Side-chain preferences of a minibinder against a Verrucomicrobiota PAS domain-containing protein

A helical isoleucine lies at the center of the binding site on this target, a PAS domain-containing protein from Verrucomicrobiota. The binder has 83 residues. All structures here, and every gain, loss or lack of effect, are computed estimates rather than measurements.

Target sequence: MPEYDKLLQIKLPEALESAIDGIDRSYDLPKQLLDADVSEFEELDCCVFAYFDRDDIFYLNQEGRKLLDMRRSSLDERGRSSPPIFWLEDDAALRAADDFATRRQQPVQGARELVTLSWGKTWLHGTKYPIRSLQGQTIAILFAGYEIPPSRQIKLVAEHYRDTQFGIGEN

Starting binder: PPGRYLPDFDAIFQVFLDLRRILRENGTTRTADEMKDLFRKYASGNPEVYEYLTYNFEEDPDFLRDLVEFLRDDFGVDVRLRD

A model of the two together, with the target as the first chain:
Amino acid sequence: MPEYDKLLQIKLPEALESAIDGIDRSYDLPKQLLDADVSEFEELDCCVFAYFDRDDIFYLNQEGRKLLDMRRSSLDERGRSSPPIFWLEDDAALRAADDFATRRQQPVQGARELVTLSWGKTWLHGTKYPIRSLQGQTIAILFAGYEIPPSRQIKLVAEHYRDTQFGIGEN
Amino acid sequence: PPGRYLPDFDAIFQVFLDLRRILRENGTTRTADEMKDLFRKYASGNPEVYEYLTYNFEEDPDFLRDLVEFLRDDFGVDVRLRD
Repeated sequence: MPEYDKLLQIKLPEALESAIDGIDRSYDLPKQLLDADVSEFEELDCCVFAYFDRDDIFYLNQEGRKLLDMRRSSLDERGRSSPPIFWLEDDAALRAADDFATRRQQPVQGARELVTLSWGKTWLHGTKYPIRSLQGQTIAILFAGYEIPPSRQIKLVAEHYRDTQFGIGEN
Repeated sequence: PPGRYLPDFDAIFQVFLDLRRILRENGTTRTADEMKDLFRKYASGNPEVYEYLTYNFEEDPDFLRDLVEFLRDDFGVDVRLRD
């Protein structure tokens, strides 16, 4: 029996919740995360990224940059990866998880996310945190988690296709 | 590094379908090297899948066992690895 669901019982850094609680719920979130969060999220021992929409990612911490920019030579002296640009997969089930976090205004634990790079894709497992404005509206989602070991991702992809498609395809 | 990231699922899935057919037709006891060779043979038409398999066979000592378990659990083929 595959044990990857049990082995993916992630333990996020304890400092994460404090960092999230410390977010000022003002509407100017990108400036705050980039200025105020360098030490709180930047060096956490997990991948952290935040987005307004699945195609509008505005923050990625050090571990996330290491994970997604794993080319042999390419970290920019200015502290950001020169390539590649990554994006979140446009997938109905993954969008539904974001919609759930937004509407419930509660963290979604055990969330999975598929990030796409120019040289491939990789699955992450973690928690999606809704970031709320002072008015109580969810204005962004912050994901925190870890890459699922590459050797374990094949089964997850198979399960994902079964859950999101009518009948099992050859794909 | 080439092969570190998951390639397209359709291509990977086709390798498993091909191996299911071959293993059902020709028997399911193999050495580890024979199974790795079979995976690479049926991945040879897709460089991304071939590189993915090659990378993980080298970097994860449990990878082949995980693939064999996947064949058993999801494709119904019980491969026995002999020495």

The binder's N-terminal loop initially meets the target around Trp119 and Lys121, while binder helices 1 and 4 cover the target helix bearing Ile154. Each candidate makes one or two swaps in the working design, the best binder so far, and is compared with it.

N56T, in helix 3, is computed to be unfavorable. Binder Asn56 only grazes target Pro150 and Ser151, and the threonine variant has no reliable pose, so the contacts leave the loss unexplained.

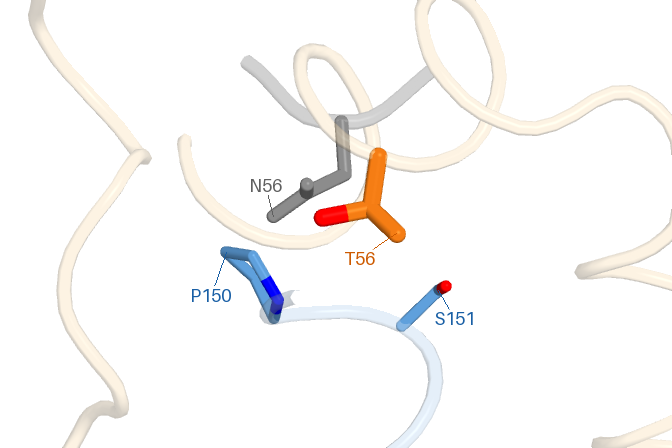
N56T near target Pro150 and Ser151, with the old side chain gray, the new one orange and target residues blue. These views use one predicted model apiece and draw its polar contacts as dashes; only those that persist from model to model count as bonds in the text.

L6Q, in the N-terminal loop, is predicted to destabilize the complex greatly. Binder Leu6 shares a backbone hydrogen bond with target Lys121 and rests against target Gln153 and Val157. The variant cannot be placed with confidence, but a polar amide probably suits this partly nonpolar patch poorly.

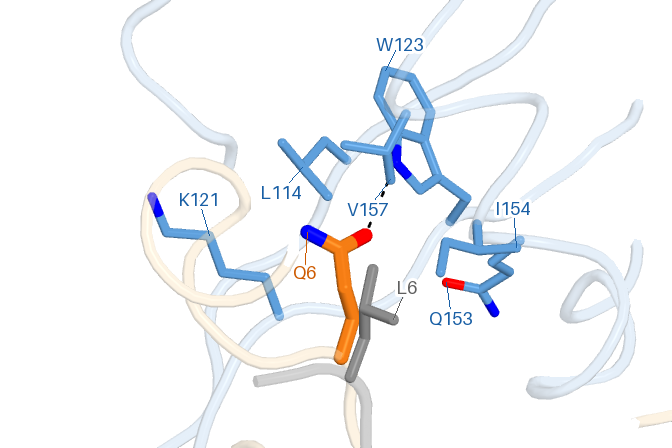
L6Q among target Lys121, Gln153 and Val157.

The Y5R candidate is predicted to bind more weakly. In the same loop, binder Tyr5 hydrogen-bonds to the target's Leu67 backbone and lies against its Leu117, Trp119, Gly120 and Thr122. Arginine's placement is uncertain; it presumably cannot reproduce the ring's fit.

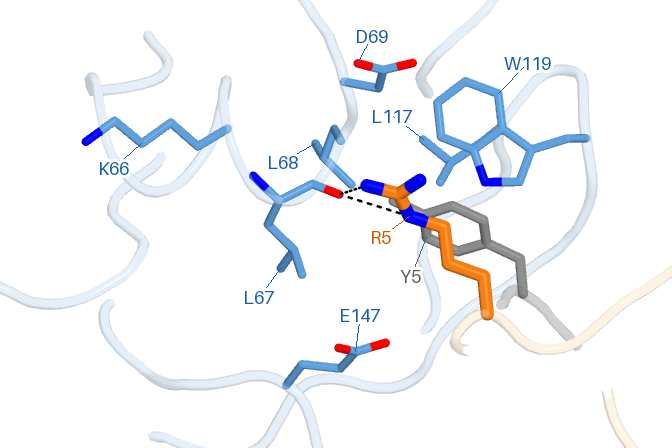
Y5R beside target Leu67, Leu117 and Trp119.

D10T, in helix 1, is computed to be neutral and is not kept. The aspartate has no persistent target contact, and threonine merely brushes target Phe166. New contacts from binder Arg20 and Asp74 to the target's C-terminal stretch bring no evident benefit.

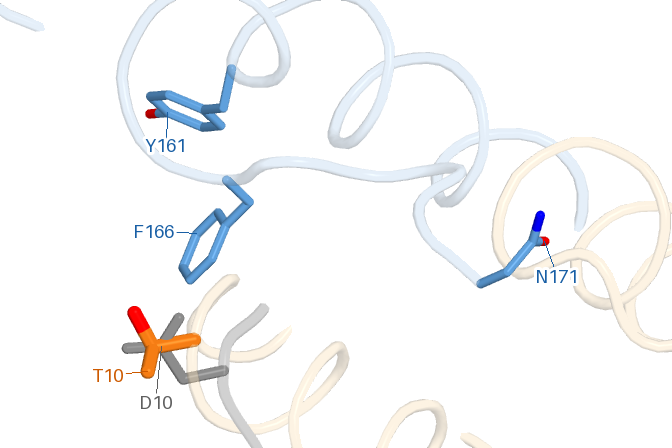
D10T near target Tyr161, Phe166 and Asn171.

In helix 4, F63I is expected to hurt. Binder Phe63 leans on target Ser151, and the smaller, branched isoleucine may not fill the same space, although no dependable pose confirms this.

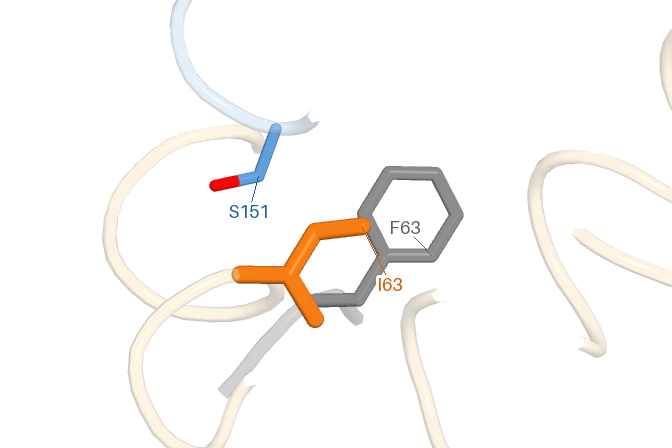
F63I next to target Ser151.

Together, L6D and F70L are computed to be strongly unfavorable. They replace the loop leucine and a helix 4 ring that covers target Ile154, Lys155 and Ala158, and the resulting pose is uncertain. Given L6Q, a charge near target Val157 is a plausible cause, but this candidate cannot separate the swaps.

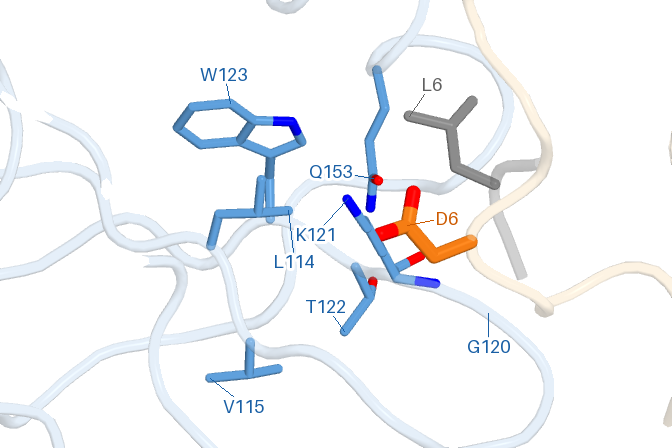
L6D near target Lys121, Trp123 and Gln153, with the variant laid onto the earlier design's pose.

With F70L alone, the binder is predicted to bind much more tightly and becomes the working design. Of the ring's three partners, leucine keeps only target Ala158. Elsewhere, binder Tyr5, Phe13 and Leu67 gain contacts with target Lys121, Ala158 and Ile154, respectively, suggesting that a smaller side chain lets the surfaces settle together. This result also implicates L6D in the preceding loss.

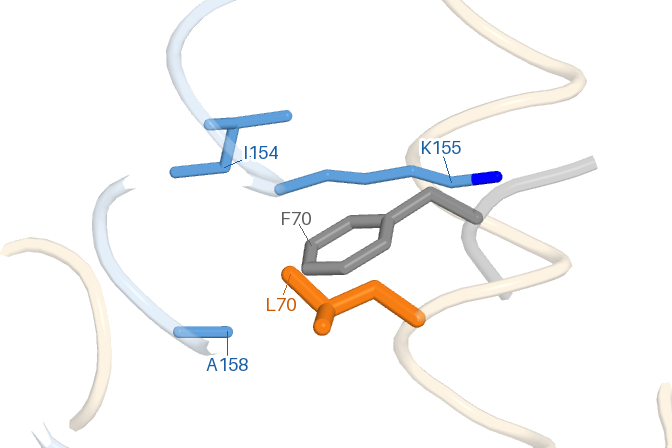
F70L facing target Ile154, Lys155 and Ala158.

L6M is predicted to destabilize the complex. Methionine preserves the backbone hydrogen bond and the contacts with target Lys121 and Gln153, but loses target Val157. Leucine's branched shape seems to fit better, even though binder Asp60 gains a salt bridge to target Arg152 in the variant.

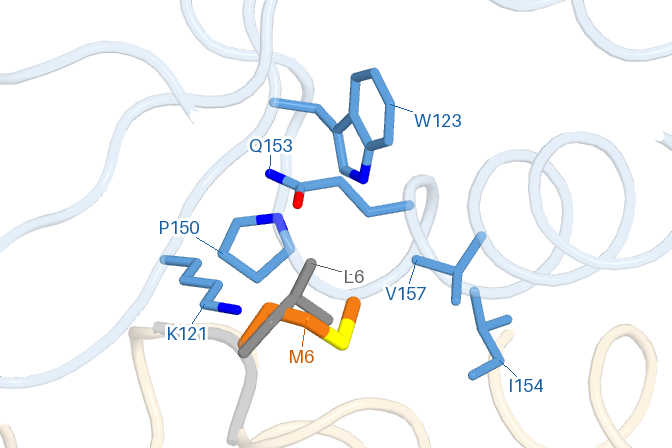
L6M among target Lys121, Gln153 and Val157.

The pair F9D and L70I is expected to help, and both swaps are carried forward. In helix 1, binder Phe9 touches target Leu114, Lys121, Val157 and Tyr161; aspartate retains the last two and forms a salt bridge with the lysine. Binder position 70 shifts from target Ala158 to Ile154 and Lys155. Binder Asp10 also engages target Tyr161, and binder Phe16 replaces Ile12 against target Ile154, while the binder's loop loses some packing. Charge pairing may contribute, but neither swap is tested alone.

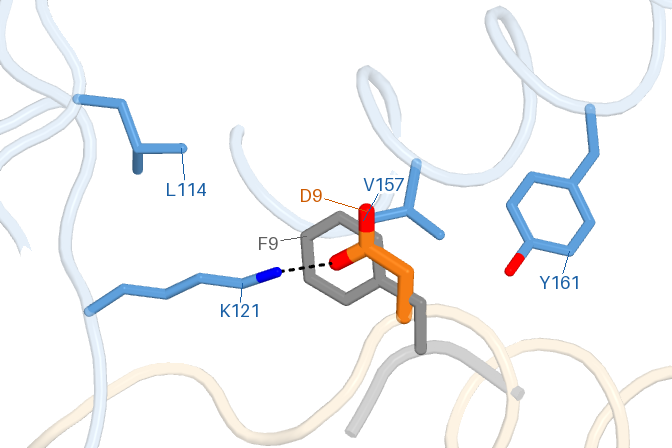
F9D beside target Leu114, Lys121, Val157 and Tyr161.

L67F, in binder helix 4, is computed to be highly unfavorable. Both side chains reach target Ile154, but with the ring present, binder Phe16 and Tyr52 lose that residue and binder Asp10 no longer packs against target Tyr161. The extra bulk probably crowds a shared surface, outweighing the contacts regained by binder Tyr5, Leu6 and Ile12.

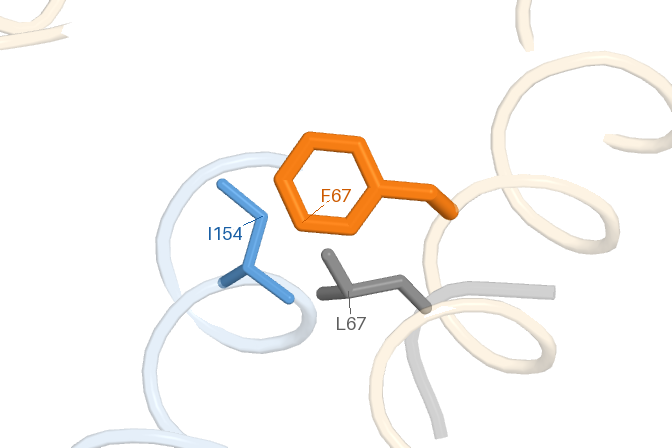
L67F against target Ile154.

A candidate carrying R4Q and F63M is predicted to bind far more weakly. Arg4, in the binder's loop, forms a salt bridge with target Glu147, and binder Phe63 now spans target Pro150, Ser151 and Ile154. No trustworthy pose emerges, and the missing charge, the missing ring or both could be responsible.

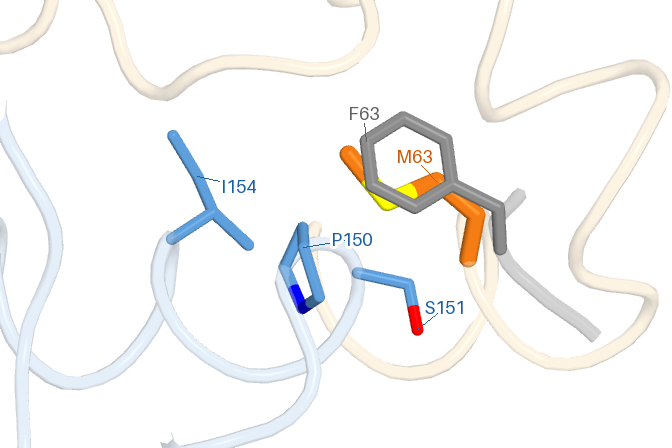
F63M near target Pro150, Ser151 and Ile154.

F13I, in helix 1, is predicted to stabilize the complex and joins the working design. Phenylalanine contacts target Tyr161 and Phe166, whereas isoleucine contacts target Val157 and Tyr161. Binder Leu17 and Phe75 also close onto that tyrosine, while binder Asp9 loses its packing there and Asp10 its hydrogen bonds. The compact side chain appears to let a hydrophobic cluster form around the target's ring.

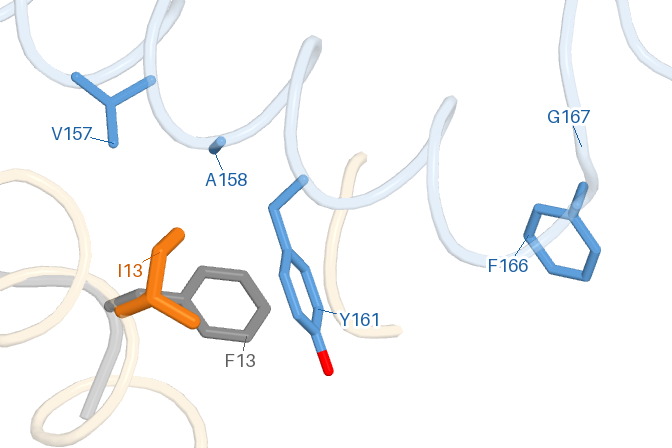
F13I among target Val157, Tyr161 and Phe166.

Combining F16I in helix 1 with F75Q in helix 4 is expected to hurt. Binder Phe16 reaches target Ile154, and binder Phe75 covers target Ala158 and Tyr161, but neither replacement holds a lasting contact. Binder Leu17 also leaves target Tyr161. Thinner hydrophobic cover is a likely cause, though each swap's share is unknown.

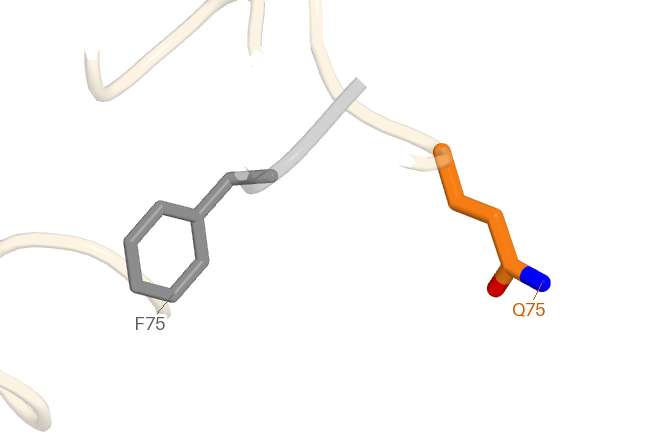
F75Q, with the old binder laid onto the new pose and no target residue close enough to draw.

E69F leaves predicted binding essentially unchanged and is not adopted. Neither side chain at this helix 4 position engages the target consistently, so the added ring presumably has nothing to bury itself against.

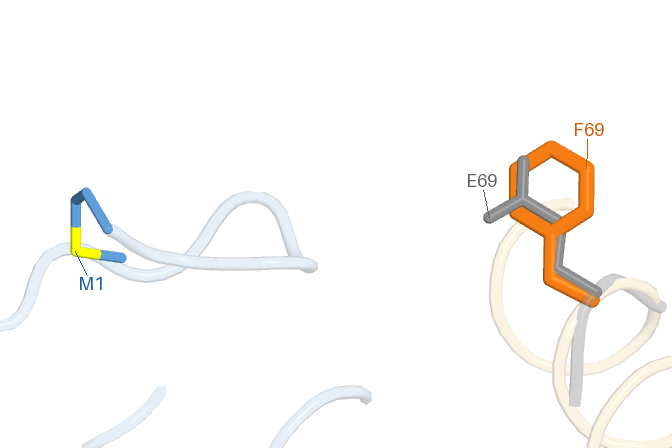
E69F with target Met1.

D9H is computed to be unfavorable. Histidine still touches target Val157 but gives up the salt bridge to target Lys121, and binder Leu6 stops packing against that lysine. This suggests that the negative charge at binder position 9 matters.

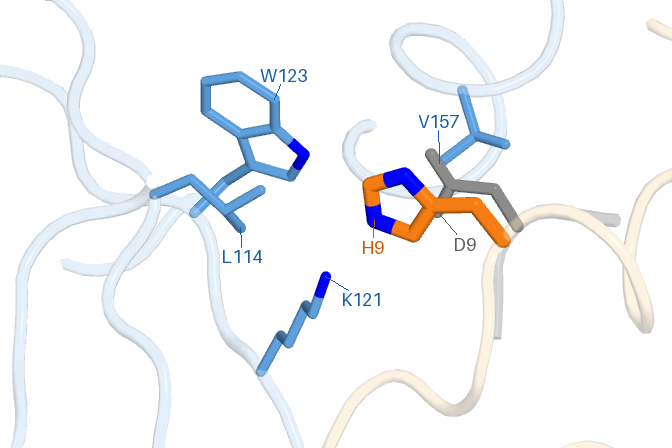
D9H near target Lys121, Trp123 and Val157.

L6M with D74V is predicted to destabilize the complex. Methionine keeps leucine's current contacts. In helix 4, binder Asp74 forms salt bridges with target Lys155 and Arg162, whereas valine only rests against target Ala158 and Arg162. Losing the charge may be costly, but L6M alone is unfavorable in an earlier candidate, so D74V cannot be singled out.

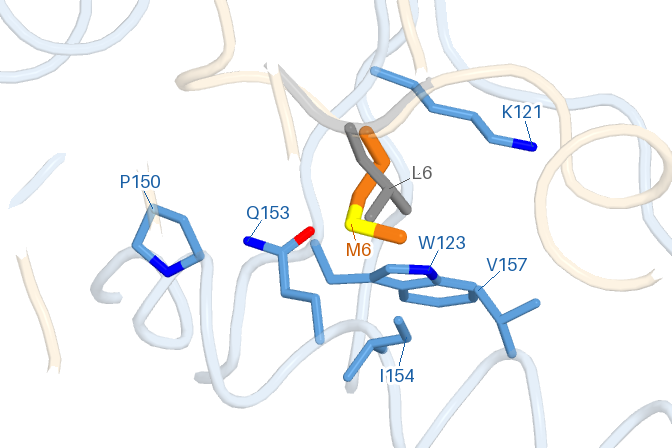
L6M beside target Lys121, Gln153 and Val157.

D9W is expected to hurt substantially. Tryptophan keeps target Val157 and adds target Trp123 and His160, but forfeits the salt bridge with target Lys121. As with histidine, a ring apparently cannot substitute for the charge pair, and greater bulk may add to the penalty.

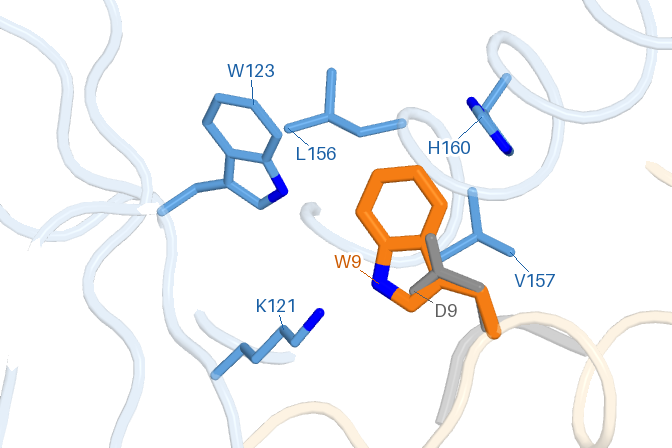
D9W among target Lys121, Trp123, Val157 and His160.

The best design overall is the F13I candidate, which carries F9D, F13I and F70I relative to the start. Its interface is modelled with confidence, and it is predicted to bind much more tightly than the starting binder.

Final binder: PPGRYLPDDDAIIQVFLDLRRILRENGTTRTADEMKDLFRKYASGNPEVYEYLTYNFEEDPDFLRDLVEILRDDFGVDVRLRD

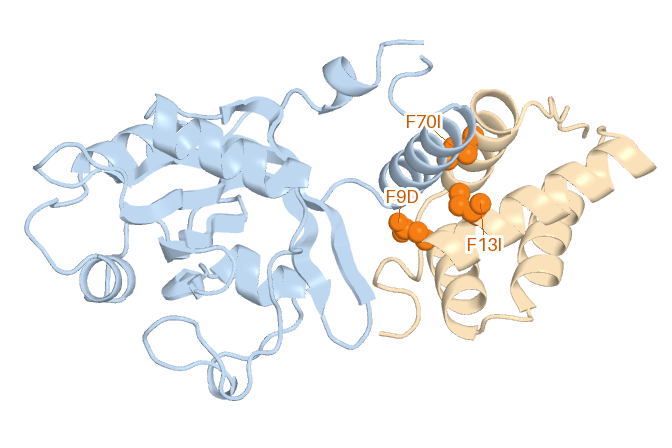
The whole final complex, with the target pale blue, the binder pale orange and side chains that differ from the start as orange spheres.

The predictions favor a binder that surrounds target Ile154 and Tyr161 with closely fitted hydrophobic side chains. Binder Phe16, Tyr52, Phe63, Leu67 and Ile70 cover the former, and binder Ile13, Leu17 and Phe75 the latter. Size matters by position: binder positions 13, 67 and 70 favor aliphatic side chains over phenylalanine, while position 63 favors its ring. Binder Phe16 and Phe75 are also best retained, although they are tested only together.

In the binder's loop, the predictions favor Tyr5 against target Trp119 and leucine at position 6, whose backbone pairs with target Lys121. Complementary charges border the hydrophobic center: binder Asp9 meets target Lys121, binder Arg4 meets target Glu147, and binder Asp74 meets target Lys155 and Arg162, though only the first pairing is probed by single swaps. The main things to avoid are polar or charged residues at binder position 6, arginine at 5, threonine at 56, and rings in place of Asp9 or Leu67. Swaps at the loosely engaged binder positions 10 and 69 offer no predicted gain.